Substitutions in an antibody Fv against a bacterial four helix bundle protein

The target, a bacterial four helix bundle protein: MEKNVKKELDTIKQMVLRWQKSYLGWARDDGGNDYLIEEFSEEISMYVSPLVRRLCENDFLTSFEHHEFMDSCYNQLNELHDLIKIKEAETKTKPKGIWA

The starting antibody Fv: VH: QVQLVESGGGVVRPGRSLRLSCAASGFTFSDHRMNWVRQAPGKGLEWVAYIRYVGNSKYYRDSVKGRFTISRDDSKNTLYLQMNSLRTEDTAVYYCARYVRPFPDGGPPQHAMDVWGLGTTVTVSS VL: DIVMTQSPLSLSVTPGEPASISCRSSQSHVHSDGNTYPDWYLQKPGHSPQLLIYLDSDRASGVPDRFSGSGSGTEYTLKISRVEAEDVGVYYCMQKWGDYITFGQGTKLEIK

Predicted structure:
């Protein structure tokens, strides 16, 4: 992998990390968070996946490097899902919150 | 040039149906969530429905749930609103609006409607 | 449901003077970073709505710097530092809460 390609992928990875933190910032203890997962998944599949696929199609990445990078991006989605599940489980040990 | 053009409005009696269309041009339609927003004569803006660009997720205000169906055809760059069992309270100008893309610079998720059509008028009266 | 309540509902301003429009949500929309992210729209007479302010304080393309937005907790404010004749219209705040979108009832701005 060329140095300039690696730098570009690292920039994309930092962008996905900032997205994940932003989505997590809207998460509520009392539920109603499914949309956060849906929206984050949409951004990865619509912005990141086509860019990285094009790098692979133009021989800037091997298929293994392509797969490894996309796995790292979707790990951030899985982490967001897990953090939200933890928040919701903590609420289940208390009376259910009331939206007002 | 980015543009949204609504059509399909008209005058109908209560209980009838209309199908609104919104033709999109000048941008990659399949990359955007899309909205319908209405405005009754002399009244404010009221969100009606929106549709995501991935999957089949559709969302409605409670007063139209079960009567209206939002849909999109990305091959035709067109947004639709099927309005069934129309009531006099559905009388309004209906706007389609493009939801802004969440950012490329890594900011927080955006939810603004940055492009609006000119609207199409629906009148439900006896 | 989230209710967005605007104040005032109507306002009459001498050209060159400041104006301030408030919007209050029935539920907190404060992000964990401490910021609120409402949008503001202007509908000029005879026109469709246009985006003015998004992400609390960012101006849409072509919006003059005399427009500014701010907010915290459930309270949001649009300010116009010097009102001009072209600013006449109805101003709406908007919030997204999950899959739900709510507009305020609108504030009509007129010139004295």
């Amino acid at each position: 992998m060329e140095k300039n390609v690696k730098k570009e992928l690292d920039t994309i990875k930092q962008m996905v990390l900032r997205w994940q933190k932003s989505y997590l910032g809207w998460a509520r203890d009392d539920g109603g968070n499914d949309y956060l997962i849906e929206e984050f998944s949409e951004e990865i599949s619509m912005y990141v996946s086509p860019l990285v696929r094009r790098l692979c199609e133009n021989d800037f990445l091997t298929s293994f490097e392509h797969h490894e990078f996309m796995d790292s991006c979707y790990n951030q989605l899985n982490e967001l899902h897990d953090l939200i599940k933890i928040k919701e489980a903590e609420t289940k040990t208390k009376p259910k919150g009331i939206w007002a | 040039q980015v543009q949204l053009v609504e059509s399909g409005g008209g005058v109908v009696r209560p209980g009838r149906s209309l199908r609104l269309s919104c033709a999109a041009s000048g941008f990659t339609f399949s990359d955007h969530r899309m909205n319908w927003v209405r405005q009754a004569p002399g009244k404010g803006l009221e969100w009606v429905a929106y549709i995501r660009y991935v999957g089949n997720s559709k969302y409605y205000r409670d007063s139209v749930k079960g009567r209206f169906t939002i849909s999109r055809d990305d091959s035709k760059n067109t947004l639709y609103l099927q309005m069934n069992s129309l009531r006099t309270e559905d009388t309004a100008v209906y706007y389609c609006a493009r939801y802004v893309r969440p950012f490329p610079d890594g900011g927080p998720p955006q939810h603004a409607m940055d492009v609006w059509g000119l609207g199409t008028t629906v009148t439900v009266s006896s | 449901d989230i209710v967005m309540t605007q104040s005032p509902l109507s306002l009459s301003v001498t050209p060159g003077e400041p104006a301030s429009i408030s919007c209050r949500s029935s539920q907190s929309h404060v992000h964990s970073d401490g910021n609120t992210y409402p949008d503001w729209y202007l509908q000029k007479p005879g026109h469709s709505p246009q985006l003015l302010i998004y992400l609390d304080s960012d101006r849409a393309s072509g919006v003059p710097d005399r427009f500014s937005g701010s907010g915290s907790g459930t309270e949001y404010t649009l300010k116009i530092s010097r009102v001009e004749a072209e600013d006449v219209g109805v101003y709406y705040c908007m919030q997204k809460w999950g899959d739900y979108i709510t507009f305020g009832q609108g504030t009509k701005l007129e010139i004295k």

The site combines an acidic helical stretch (Glu38, Glu39, Glu42 and Glu43, followed by Met46 and Tyr47) with a less charged patch around Ser22, Tyr23, Gly25 and Trp26. VH Arg33, VH Arg52 and VL Lys96 form salt bridges with the glutamates, while CDR-L1 rests against Gly25 and Trp26. Antibody residues are marked VH or VL and numbered sequentially along each chain; unmarked residues belong to the target. All structures and binding outcomes here come from computation, not experiment.

The first design combines VH Tyr53Ala in CDR-H2 with VL Asp99Pro in CDR-L3 and comes out ahead in the prediction. The alanine gives up the tyrosine's hydrogen bond to Glu43 but still touches Met46, and both it and VH Val54 make backbone hydrogen bonds to Glu42. The proline settles against Tyr35, which the aspartate only grazed. Either substitution could account for the gain, and both enter the running best.

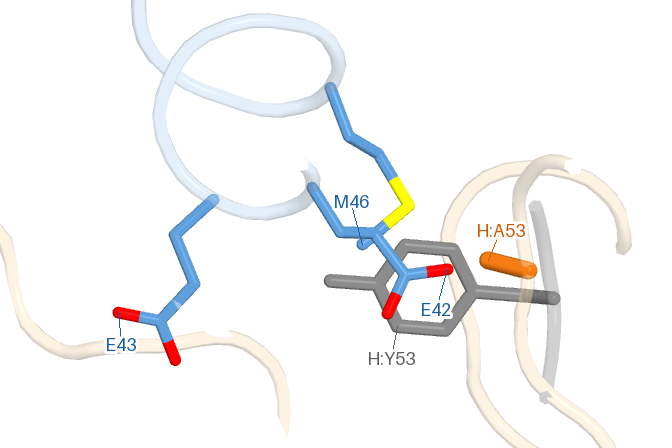
VH Tyr53Ala beside Glu42, Glu43 and Met46, with the old side chain gray, the new one orange and target residues blue. Only one of the repeated predictions is pictured each time, with dashes for its possible hydrogen bonds; the discussion ignores those that don't recur across predictions.

Trimming further with VH Ala53Gly leaves the score about level. Contact with Met46 goes with the methyl group, but the backbone hydrogen bond to Glu42 stays, suggesting that the main chain matters more here. The running best keeps alanine.

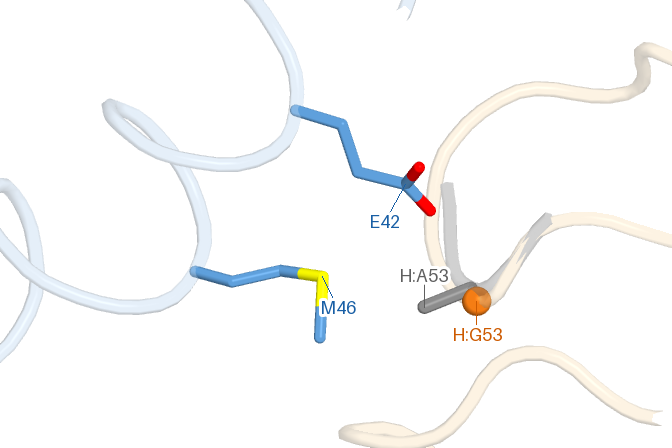
VH Ala53Gly with target Glu42 and Met46.

VH Tyr50Asn, also in CDR-H2, makes little difference to the prediction and is not retained. The tyrosine only brushes Glu39, and the asparagine has no steady contact. Nearby, VH Arg33 gains a salt bridge to Glu39 while VH Arg52 loses one to Glu42, changes that may offset each other.

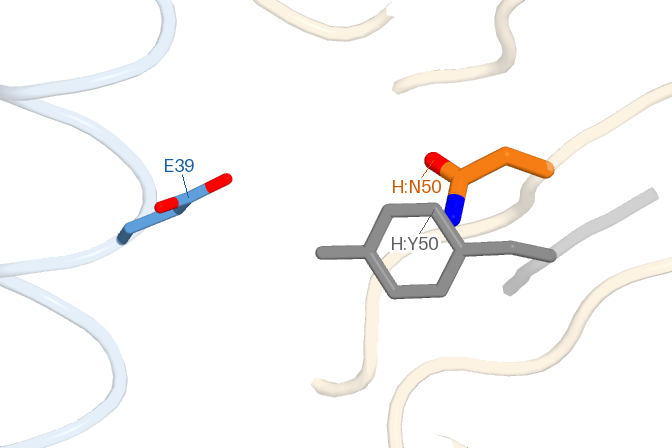
VH Tyr50Asn with target Glu39.

With VL His31Met in CDR-L1, the modelled interaction gets weaker. The histidine hydrogen bonds to the Ser22 backbone and lies against Gly25 and Trp26, whereas methionine keeps only the Trp26 contact. VL His29 also loses its hold on Trp26 and Arg28. The polar ring probably helps seat the loop in a way a flexible nonpolar chain cannot, and histidine stays.

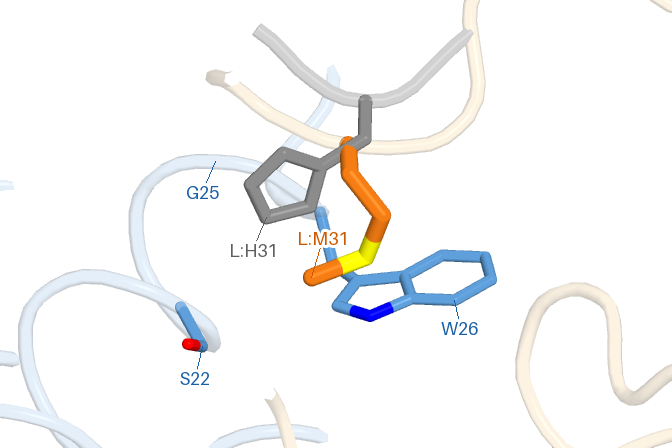
VL His31Met with target Ser22, Gly25 and Trp26.

At the next position, VL Ser32Asp scores much like the running best, which is unchanged. Both residues sit against Gly25 and share a backbone-to-backbone hydrogen bond with it, an interaction that does not require the serine hydroxyl.

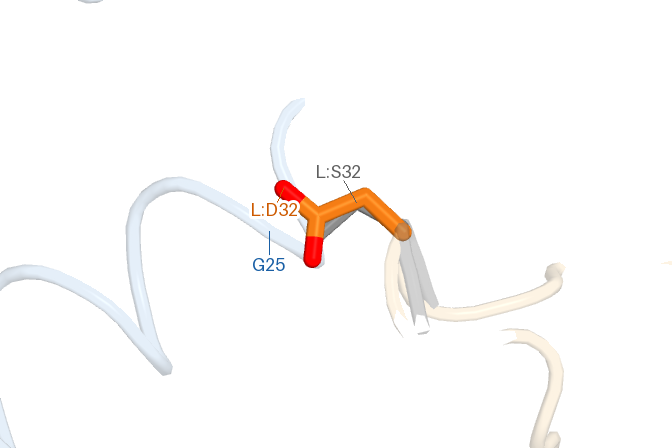
VL Ser32Asp with target Gly25.

The pairing of VH Ala53Pro with VL Gly98Glu in CDR-L3 is disfavored by the calculation and dropped. Proline, which has no amide hydrogen to donate, touches Glu42, but the backbone hydrogen bonds from VH positions 53 and 54 disappear. The glutamate leans on Tyr35, which glycine hardly reached, but adds negative charge near an acidic surface. Either could be responsible.

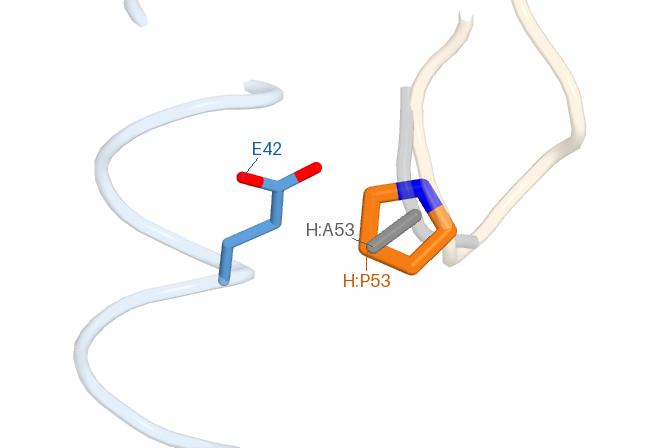
VH Ala53Pro with target Glu42, the old binder laid onto the new pose.

A design carrying VL Ser32Tyr and VL Gly98Arg falls far behind in the prediction and is set aside. The antibody cannot be placed reliably on the target, so there are no new contacts to interpret. The small original residues lie by Gly25 and Tyr35, respectively, and crowding at either position is plausible.

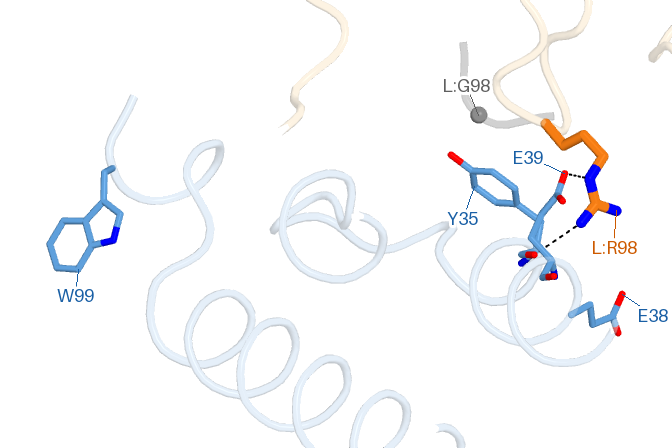
VL Gly98Arg with target Tyr35, Glu38, Glu39 and Trp99.

In CDR-H3, VH Pro104Ile with VH Gly106Leu is expected neither to help nor to hurt. The proline's packing against Met15 gives way to glancing contacts with Met15 and Tyr47, and the leucine skims Met15 and Trp19 where glycine skimmed Arg18. The added hydrophobic bulk apparently finds no snug fit, and neither substitution is kept.

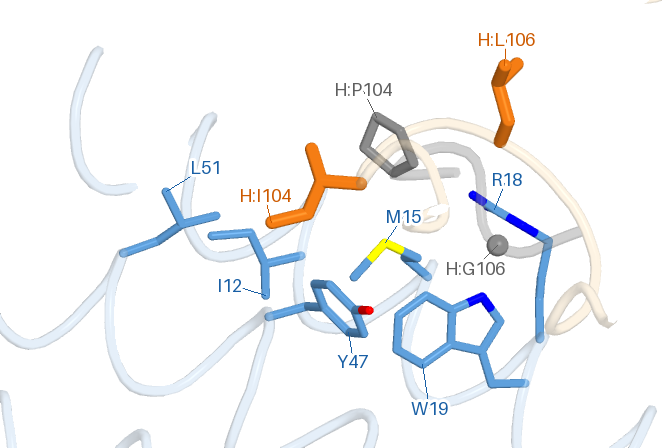
VH Pro104Ile and VH Gly106Leu with target residues including Met15, Arg18, Trp19 and Tyr47.

VH Pro109Ile, farther along that loop, is roughly neutral by the score. Both nonpolar side chains rest on Tyr23. New hydrogen bonds from VH Tyr50 to Glu39 and VH Ser57 to Glu38 bring no evident benefit, and proline remains.

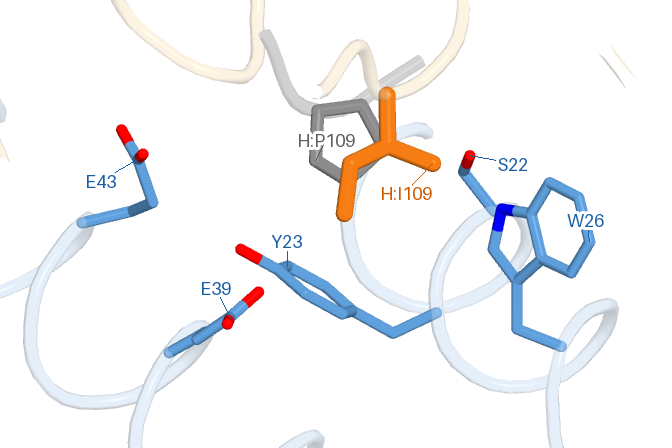
VH Pro109Ile with target residues including Ser22, Tyr23 and Trp26.

Together, VL Ser32Thr and VL Gly98Val are strongly disfavored by the calculation and are discarded. No dependable binding arrangement emerges, so the contacts with Gly25 and Tyr35 cannot be followed. Both new side chains branch close to the backbone and might strain their loops, but their effects are not separated.

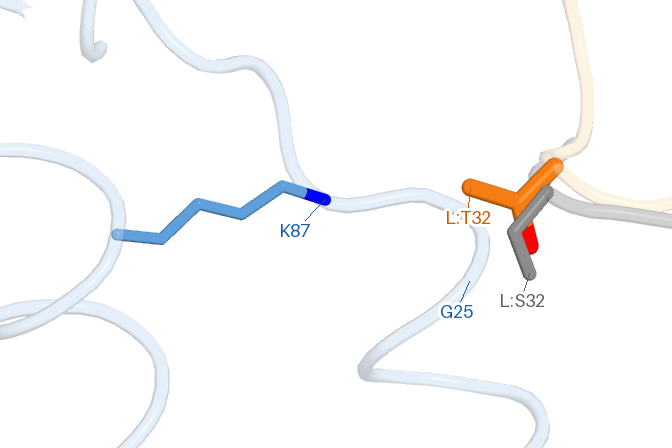
VL Ser32Thr with target Gly25 and Lys87.

Reversing a CDR-H3 charge with VH Arg101Glu leaves the prediction essentially unmoved. The arginine lies against Tyr47, while the glutamate makes no lasting contact. The arginine has no salt bridge to the target in this design, which may explain the tolerance. It stays in the running best.

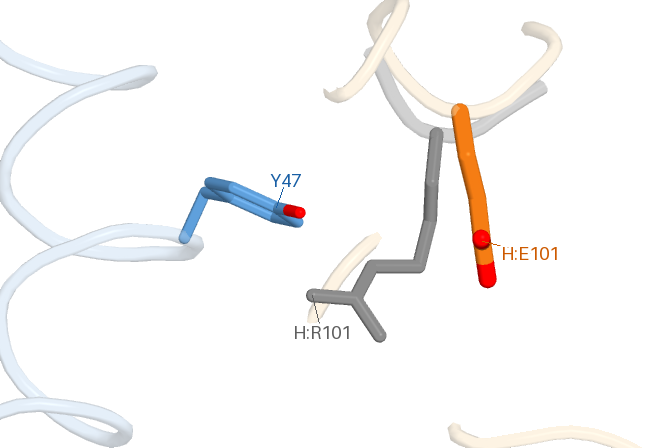
VH Arg101Glu with target Tyr47.

With VH Arg52Leu in CDR-H2 and VH Gly107Ala in CDR-H3, the modelled interaction gets much stronger. Leucine forfeits the arginine's salt bridges to Glu38, Glu39 and Glu42 yet still packs against all three. Meanwhile, VH Arg33 gains a salt bridge to Glu39, and VH Tyr50 and VH Ser57 hydrogen bond to Glu39 and Glu38, respectively. Leucine may suit the nonpolar stems of the glutamates while its neighbors satisfy their charged tips. The alanine merely grazes Ser22, as glycine did Trp19, but could influence loop shape, so the credit cannot be divided. Both substitutions join the running best.

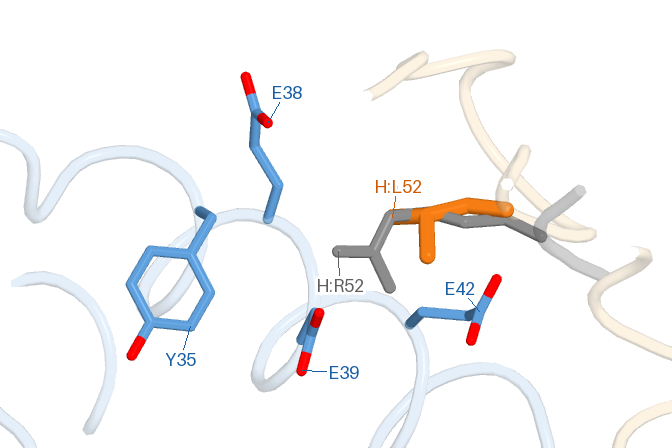
VH Arg52Leu with target Tyr35, Glu38, Glu39 and Glu42.

On this background, VH Arg101Gln is inferior by the score and is not adopted. Glutamine keeps the packing against Tyr47 and adds a hydrogen bond to it, while VH Ser57 loses its packing against Glu38. The contacts do not clearly explain the decline, nor does charge alone, since glutamate was tolerated here earlier.

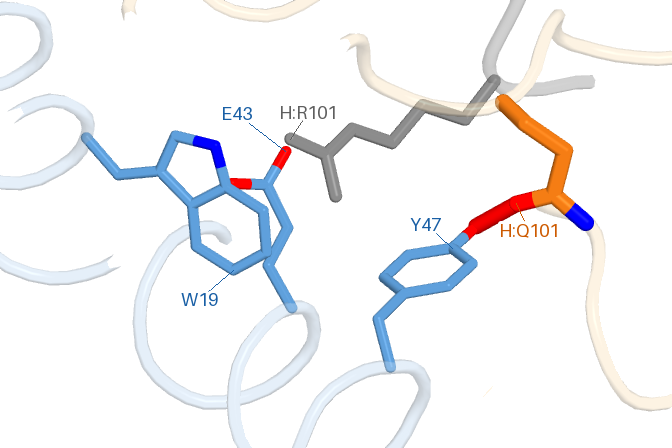
VH Arg101Gln with target Trp19, Glu43 and Tyr47.

Combining VH Tyr59Leu in CDR-H2 with VH Pro109Trp is expected to hurt considerably. Leucine still meets Tyr35 but lacks the hydroxyl that bonded to Glu38. Tryptophan contacts Ser22 and Trp26, where proline contacted Ser22 and Tyr23. The antibody shifts, perhaps to accommodate the large ring, and CDR-L1 loses its hydrogen bonds to the Ser22 and Gly25 backbones. Either substitution may contribute, and neither is carried forward.

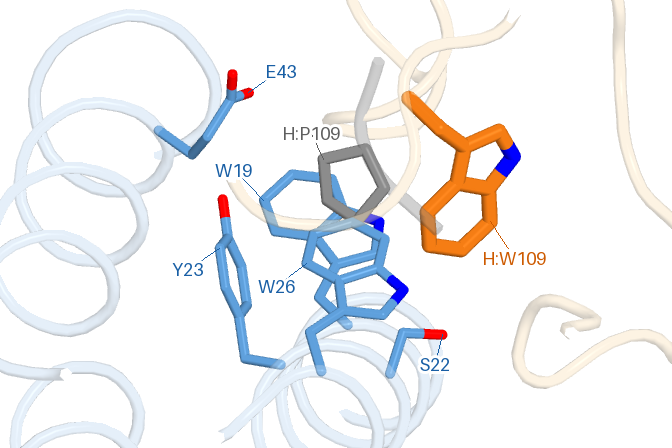
VH Pro109Trp with target Trp19, Ser22, Tyr23, Trp26 and Glu43.

VH Pro102Val in CDR-H3 is favored by the calculation and becomes part of the running best. Neither residue touches the target steadily, so the effect is probably indirect. Removing the proline ring may let the loop rearrange: VH Arg101 gains a salt bridge to Glu42, and both it and VH Asp31 now reach Met46.

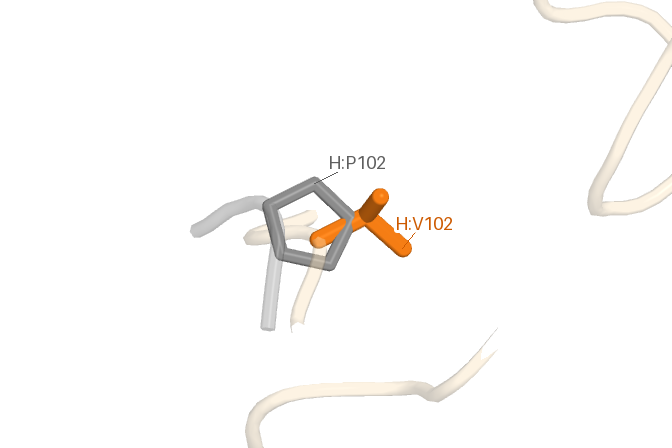
VH Pro102Val, with no target residue close enough to be drawn.

The best design overall carries VH Arg52Leu, VH Tyr53Ala, VH Pro102Val, VH Gly107Ala and VL Asp99Pro. It is far superior to the start by the score, and its interface is predicted with confidence.

Its sequence: VH: QVQLVESGGGVVRPGRSLRLSCAASGFTFSDHRMNWVRQAPGKGLEWVAYILAVGNSKYYRDSVKGRFTISRDDSKNTLYLQMNSLRTEDTAVYYCARYVRVFPDGAPPQHAMDVWGLGTTVTVSS VL: DIVMTQSPLSLSVTPGEPASISCRSSQSHVHSDGNTYPDWYLQKPGHSPQLLIYLDSDRASGVPDRFSGSGSGTEYTLKISRVEAEDVGVYYCMQKWGPYITFGQGTKLEIK

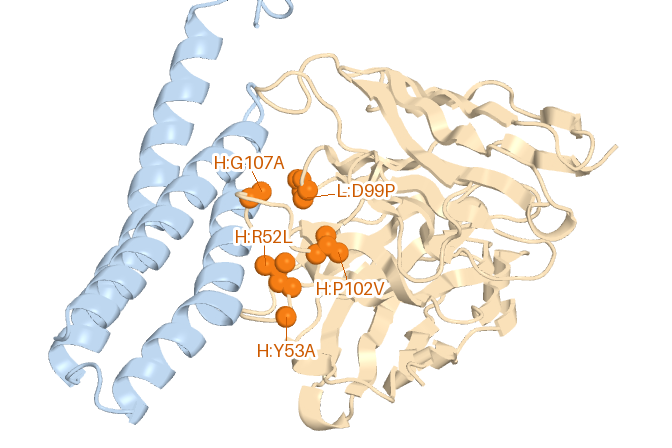
The whole final complex, with the target pale blue, the antibody pale orange and side chains that differ from the start as orange spheres.

Against this target, the predictions favor a mix of charge, hydrogen bonding and compact packing around the glutamates. In the final model, VH Arg33, VH Arg101 and VL Lys96 supply salt bridges, while VH Tyr50, VH Tyr59 and VH His111 supply hydrogen bonds. Not every residue facing this stretch needs a charge: leucine fits at VH 52, as does a small residue at VH 53 whose backbone can bond to Glu42. On the flanks, VL His31 and VL Tyr37 cover Trp26, VL Pro99 meets Tyr35, and VH Pro108 and VH Pro109 lie against Trp19. Just off the interface, valine is preferred to proline at VH 102.

The predictions disfavor methionine at VL 31 and glutamine at VH 101. They also argue for keeping VL Gly98 and avoiding tyrosine or threonine at VL 32, proline at VH 53, leucine at VH 59 and tryptophan at VH 109, although these cautions rest only on paired substitutions.